Mutating a nanobody against a bacterial DUF4160 domain-containing protein

Our target was a bacterial DUF4160 domain-containing protein: MFRRVYNRDSGKVAENDNFNIYVYRHPLESGQEKWHVHFVRKSDGSDAKISLWDFSLMRPTSFDRDTIKAFIEWTYINRHFLRRKWVQHVLRPFFKSLGKWRKNES

Our starting binder was this nanobody, numbered sequentially rather than by an antibody scheme: QVQLQESGGGLVQPGGSLRLSCAASGSTLSNYNVGWYRQVPGKERELVATITYYDITIFADSARGRFTISRGNAKNTVYLQMNNLKPEDTAVYYCWSNSVLSSGDRTWGQGTQVTVSS

Backbone model:
Amino acid sequence: MFRRVYNRDSGKVAENDNFNIYVYRHPLESGQEKWHVHFVRKSDGSDAKISLWDFSLMRPTSFDRDTIKAFIEWTYINRHFLRRKWVQHVLRPFFKSLGKWRKNES
Amino acid sequence: QVQLQESGGGLVQPGGSLRLSCAASGSTLSNYNVGWYRQVPGKERELVATITYYDITIFADSARGRFTISRGNAKNTVYLQMNNLKPEDTAVYYCWSNSVLSSGDRTWGQGTQVTVSS
């Protein structure tokens, strides 16, 4: 199904022929950090955003029901791996950035 | 703002069944993900089941094959049917919901106790 990979620059954690799977915080997100994973179709960039807390859909998506079900099931099976990557790729850099920001505003 | 109230908890013998209800007030749940967590005292909350906005369900390993989750016809209630209950299912069960169309604020109910003992 999906091969696990890891690209530290992009946050890609898995892929197959048709999809890339990422853990990242999008620059336009509000700033409330919620554990999630993105499934992105390579051909057109369509995406699904699935919670690592409760495996719910966090946004409306254009994928059909069977595809979303497969994404959710894969996310649940791989939840420990994905949560570790969220910490490594999202939380650690975010806290470092916040610490620098507070230092510079004194 | 949606408010959630759980009901249907109680004392049951091993092998028995219970049906938990999660009733919403202030709004329907038609654009919400909804689910159940449970907590045994001294442990972290753990997922039991989720029913997504698209009515896709997912179950934790501990619940798979024994529990089902569904929405009521009026879409203001979600049910957790719990069959073949075991002593390790003893916990406080919390309903939760979040809107898929907003910033994802999660709302919790106050919990309902389920006790499975002989």

Nothing here was measured at the bench; every structure and every effect on binding was predicted by a model.

We began with L101F, in the binder's CDR3, which was predicted to be neutral for binding. Leucine rested against target P60 and so did phenylalanine, while binder Y54 picked up a contact with target I68. The ring apparently offered nothing extra, and the starting design remained our reference, the best design so far.

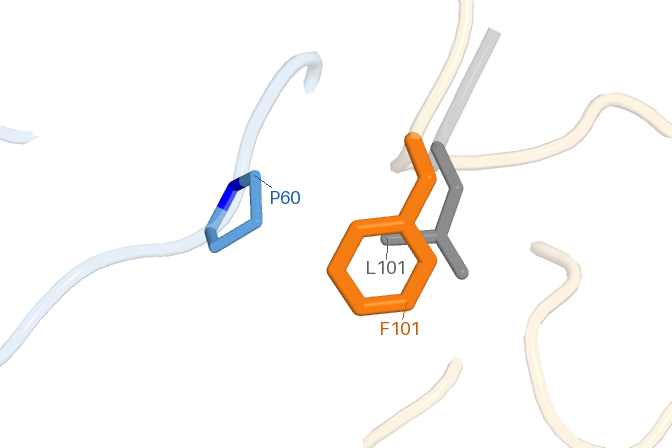
L101F beside target P60, with the old side chain in gray, the new one in orange and the target in blue. Each close-up shows one of several predicted models, with close polar atoms joined by dashes; the text follows the consensus of the predictions, so the two can differ.

The CDR3 mutant W96Y performed far worse than the reference in the predictions. Tryptophan had lain against target D54, and with tyrosine the model could not place the binder reliably. Perhaps the smaller ring could not replace the broad indole, but we had no trustworthy contacts to check.

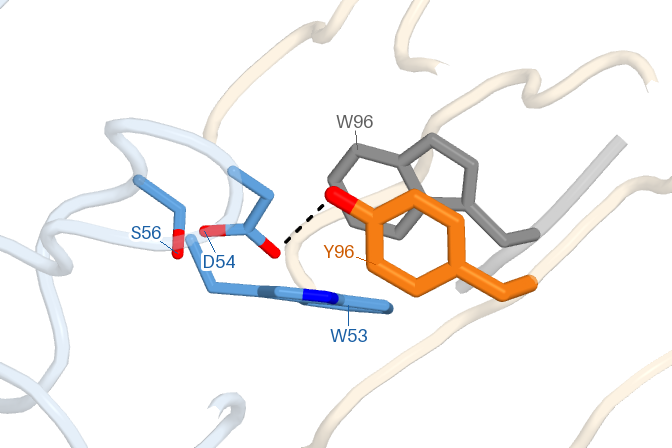
W96Y with target W53, D54 and S56.

All told, the CDR2 mutant I56Q was predicted to bind no differently. Isoleucine had touched target R65, I68, K69 and I72, along a helix. Glutamine kept K69 and I72 and hydrogen-bonded to the R65 backbone, while binder D55 lost its bond to R65 and binder Y54 reached I68. It looked like an even trade, and we kept isoleucine.

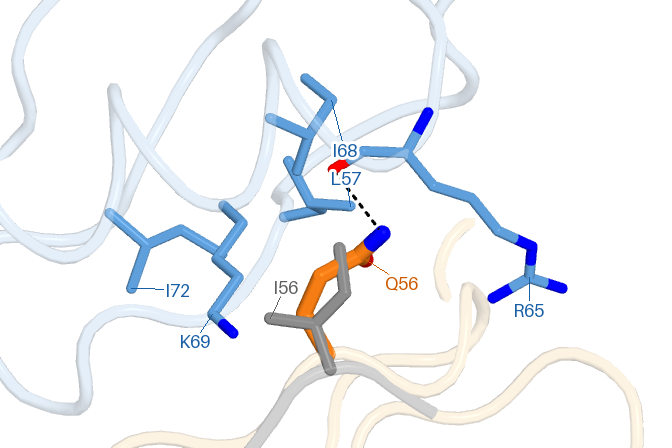
I56Q with target L57, R65, I68, K69 and I72.

Back in CDR3, L101W seemed to leave predicted affinity intact. Tryptophan met only target P60, as leucine had, and a new hydrogen bond from binder Y37 to target W53 brought no clear benefit. The reference stood.

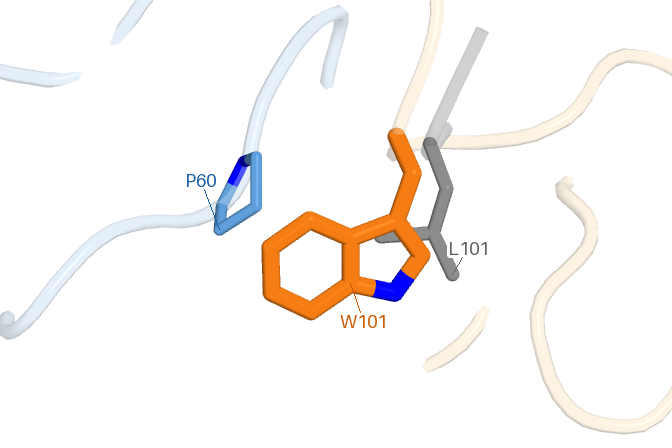
L101W beside target P60.

Introduced into CDR2, I58L improved the computed affinity. Isoleucine had contacted target I72 and Y76; leucine held both and added F55 and E73. The backbone of binder T57 also gained a hydrogen bond to target K69, and binder Y54 met target I68. These side chains are the same size, so moving the branch one carbon outward probably suited the shape of this largely hydrophobic patch. This mutant became the reference.

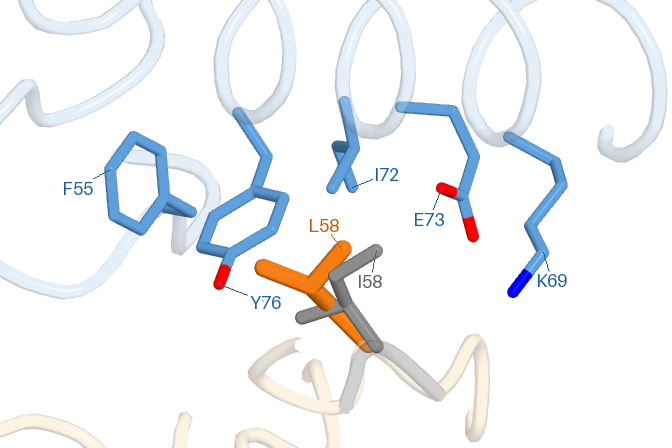
I58L with target F55, K69, I72, E73 and Y76.

For the CDR2 pair T57I and L58D, the predicted result was a large loss relative to that reference. Binder T57 had bonded through its backbone to target K69, and L58 had covered the patch we just saw; now no dependable complex emerged. Burying a charge among hydrophobic residues was a plausible cause, though we could not separate the two mutations.

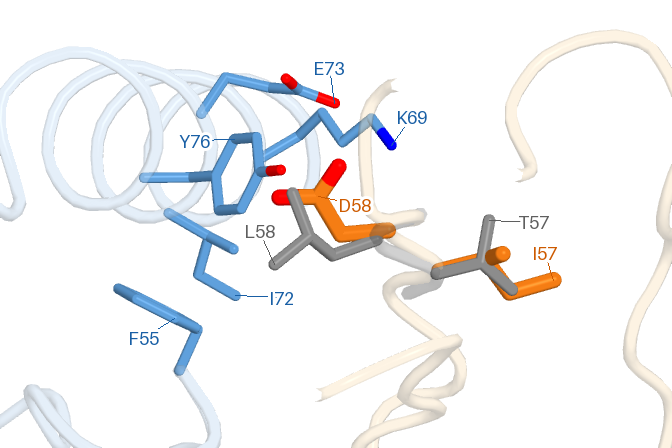
T57I and L58D, overlaid on the earlier design's pose, with target F55, K69, I72, E73 and Y76.

Applied to CDR3, R106I was predicted to be detrimental. Arginine had leaned on target W53 and formed a salt bridge with target D54. Isoleucine preserved only the W53 contact, which suggested that the aspartate missed its polar partner.

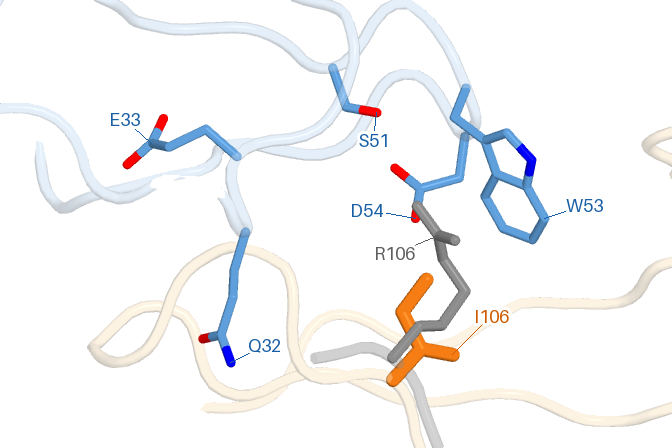
R106I with target Q32, E33, S51, W53 and D54.

In the model, the CDR2 mutant I56L fared far worse than the reference. Leucine touched the same target residues as isoleucine, R65, I68 and K69, but binder T52 lost target L57 and binder T57 lost its bond to K69. The altered branching may have nudged the loop, although the contacts hardly explained so large a drop.

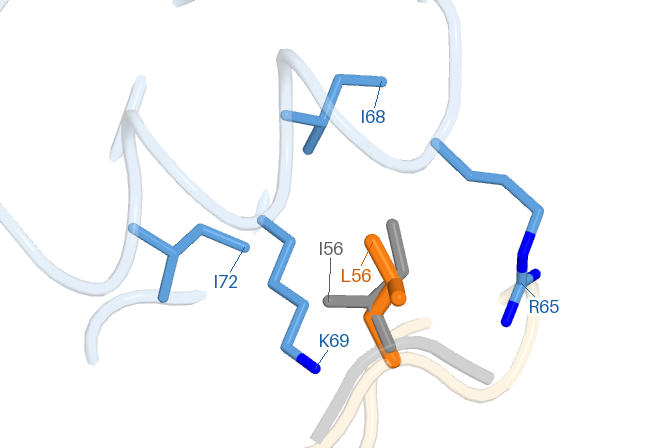
I56L with target R65, I68, K69 and I72.

Overall, the CDR3 mutant V100D was expected to bind more weakly. Valine had sat against target R59 and P60, whereas aspartate found no lasting partner. Binder Y53 gained a bond to the R59 backbone, and binder T52 lost target L57. You might have hoped for a salt bridge to that arginine, but this spot seemed to prefer a nonpolar surface.

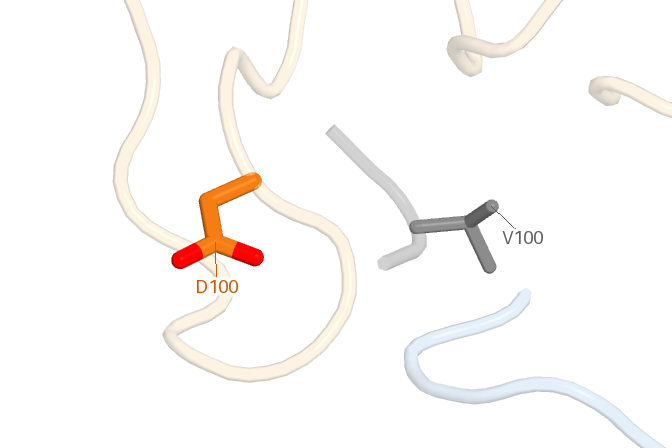
V100D, with the old binder overlaid on the new pose and no target residue near enough to draw.

Next door, L101Y appeared to leave modelled affinity unchanged. In this reference leucine only grazed target P60, and tyrosine made fuller contact. With all three aromatic replacements neutral, extra bulk here seemed to matter little, and leucine stayed.

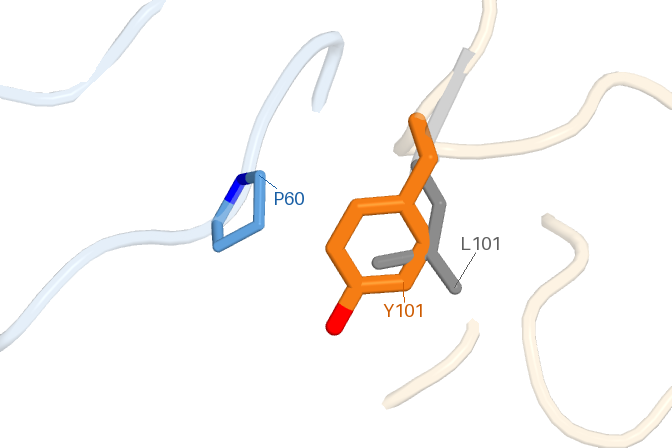
L101Y beside target P60.

Placed in CDR2, T52N severely compromised the predicted affinity. Threonine had nestled against target L57, while asparagine merely brushed L57, I68 and I72. Binder T50 also lost its hold on target D54 and S56, and binder D61 no longer lay against target Y76. The longer, more polar side chain seemed to loosen the fit well beyond its own position.

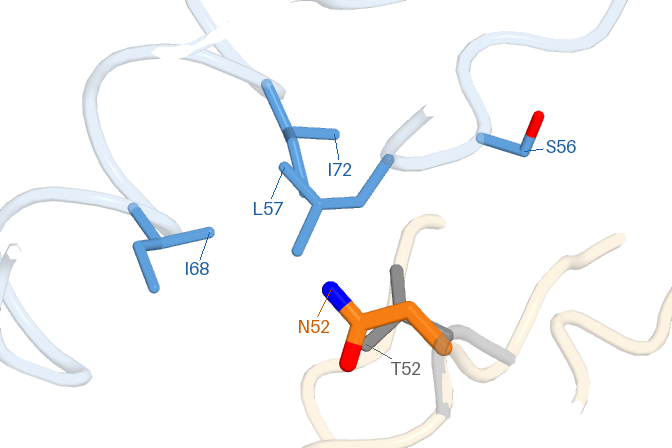
T52N with target S56, L57, I68 and I72.

With Y53R and I56L together in CDR2, the computed result was a large loss. Binder Y53 had contacted target L57, but arginine held nothing consistently. The binder shifted, taking residue 56 from target R65, I68 and K69 to M1, F2, A70 and F71, and binder T50 and T52 lost their contacts. Since I56L had done badly alone, we could not assign the arginine's share.

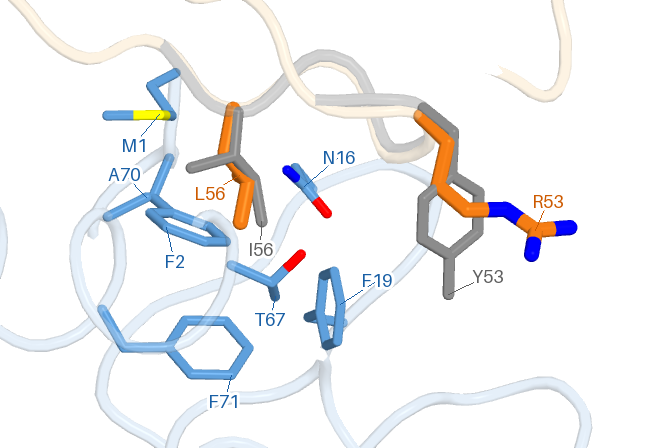
Y53R and I56L, with the old binder overlaid on the new pose, near target residues including M1, F2, A70 and F71.

T50I, also in CDR2, was predicted to be highly detrimental. Threonine had hydrogen-bonded to the backbone of target D54 and touched target S56; with isoleucine, the model found no convincing arrangement. Isoleucine is bulkier and has no hydroxyl, so it probably both crowded the site and removed that bond.

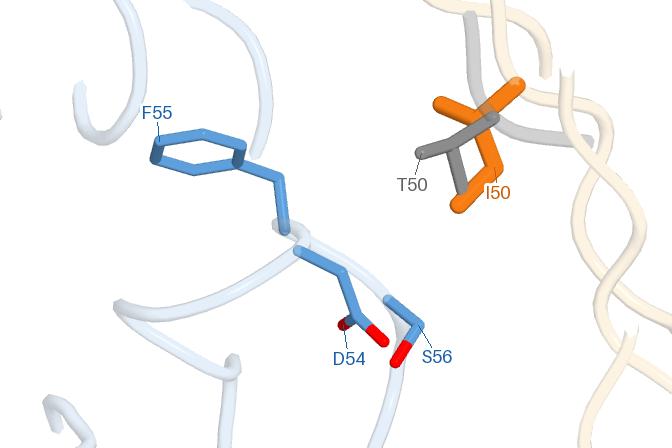
T50I with target D54, F55 and S56.

The CDR3 mutant D105S performed on par with the reference in the predictions. Serine gave up the aspartate's salt bridge to target K34 and made no stable contact, while binder Y54 settled against target R65. That bridge seemed dispensable, as exposed ones often are, but the mutation was not carried forward.

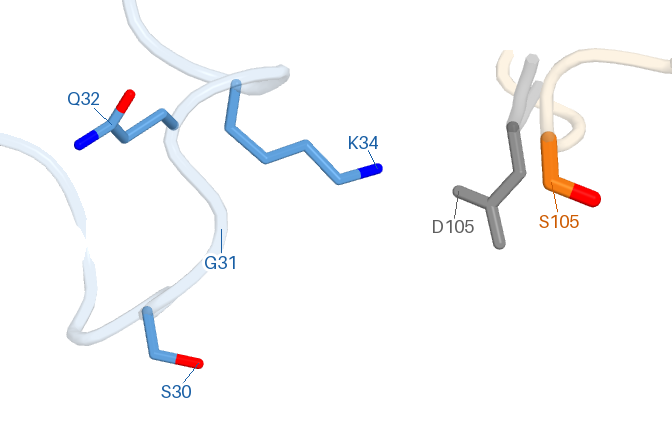
D105S with target S30, G31, Q32 and K34.

On balance, the CDR2 mutant L58V was predicted to bind more weakly. Valine retained target F55 and Y76 but lost I72 and E73. The bond from binder T57 to target K69 went too, as did the salt bridge from binder R64 to target E73. New contacts by binder L47, Y54 and I56 evidently did not compensate. Valine was probably too short to span the patch.

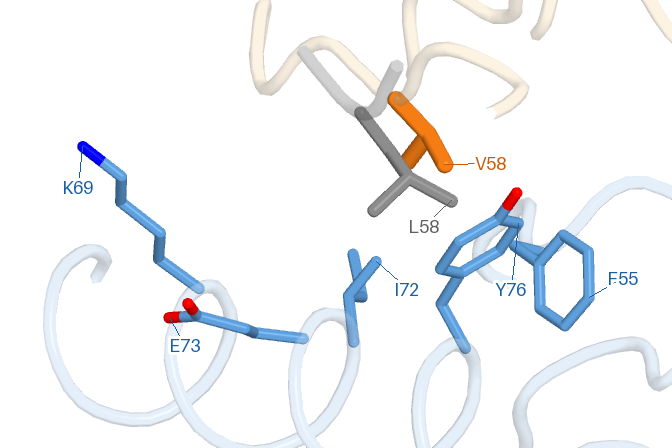
L58V with target F55, K69, I72, E73 and Y76.

Y53F, in CDR2, seemed to enhance the computed affinity. Tyrosine had rested on target L57 alone; phenylalanine covered L57, R59 and P60, although binder T52 lost its contact with L57. Shedding the hydroxyl may have let the ring settle against the nonpolar parts of this target loop. The new reference carried both I58L and Y53F.

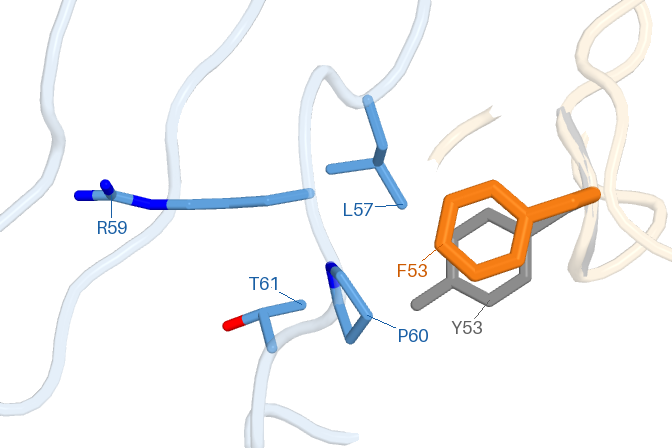
Y53F with target L57, R59, P60 and T61.

Introduced into CDR3, R106Y conserved the predicted affinity. In this reference, arginine formed salt bridges with target E33 and D54 and touched W53. Tyrosine instead lay against target K34 and D54 and hydrogen-bonded to D54. In the binder's framework, L47 gained a contact with target D54 and Y37 lost one with target W53. A neutral donor apparently served the aspartate well enough, and the reference was unchanged.

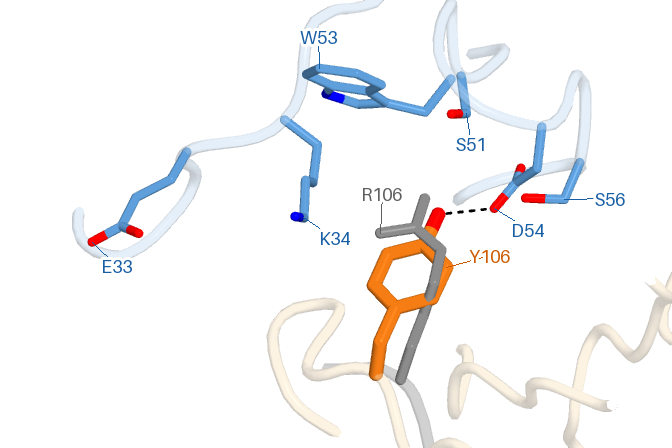
R106Y with target E33, K34, S51, W53, D54 and S56.

For the CDR3 mutant N98R, the predicted result was a large loss relative to the reference. Asparagine had hydrogen-bonded to target D54, and with arginine no reliable complex was found. One possibility was that it crowded and repelled binder R106, which already engaged that aspartate.

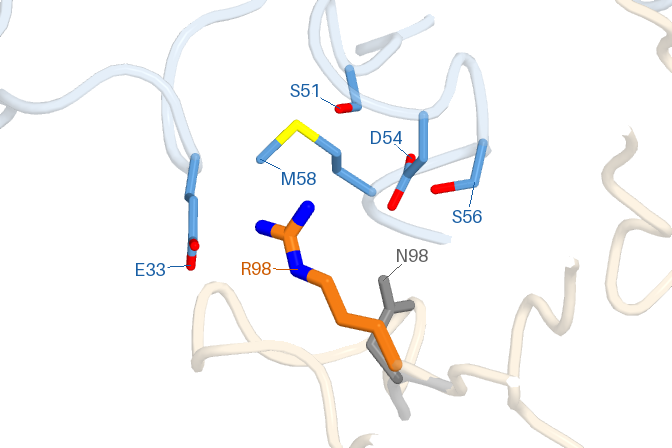
N98R, overlaid on the earlier design's pose, with target E33, S51, D54, S56 and M58.

Applied together in CDR3, N98R and R106I were predicted to be beneficial. Where asparagine had offered a hydrogen bond, R98 took over the salt bridge to target D54, and it also bonded to the backbone of target E33 and lay against target M58. Binder I106 gave up the old arginine's bridges and W53 contact and simply rested on E33, while binder L47 reached D54. Each mutation had hurt alone, R106I on an earlier reference. Together they seemed to hand the charge from one position to another, with isoleucine making room. This mutant became the reference.

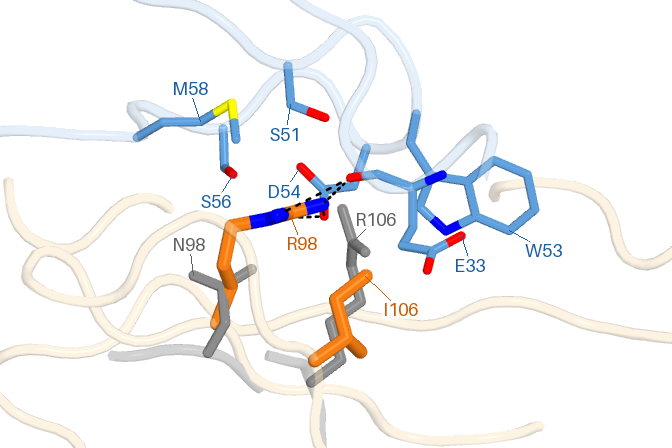
N98R and R106I with target E33, S51, W53, D54, S56 and M58.

That was our best design overall, carrying Y53F, I58L, N98R and I106 in place of R106. It had a confidently modelled interface and was predicted to bind far better than the start. Here is its sequence: QVQLQESGGGLVQPGGSLRLSCAASGSTLSNYNVGWYRQVPGKERELVATITFYDITLFADSARGRFTISRGNAKNTVYLQMNNLKPEDTAVYYCWSRSVLSSGDITWGQGTQVTVSS

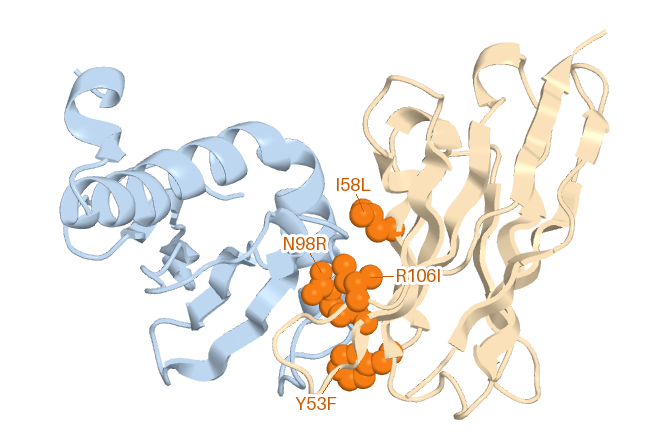
The final complex, with the target in pale blue, the binder in pale orange and the side chains that differ from the start as orange spheres.

So what did this target want from a binder? Along its loop from W53 to T61, the predictions favored hydrogen bonds to the backbone, supplied by binder N33, Y37, T50 and Y54, with nonpolar cover for target R59 and P60 from binder F53 and V100. Around target D54, they favored tryptophan at binder position 96 and a single arginine, best placed at 98 with isoleucine at 106.

Along the target helix from R65 to R79, they favored carefully shaped side chains: leucine at binder position 58, but isoleucine at 56, where glutamine was also tolerated in the starting design. Binder framework residues D61 and R64 added salt bridges to target R79 and E73, while binder positions 101 and 105 were forgiving of the changes tried.

On the binder, the predictions argued against enlarging the threonines at 50 and 52, shrinking W96 or L58, placing leucine at 56, and putting aspartate at 100 or, probably, 58. They also disfavored arginines at both 98 and 106, or isoleucine at 106 without the arginine at 98, so those two positions were best chosen together.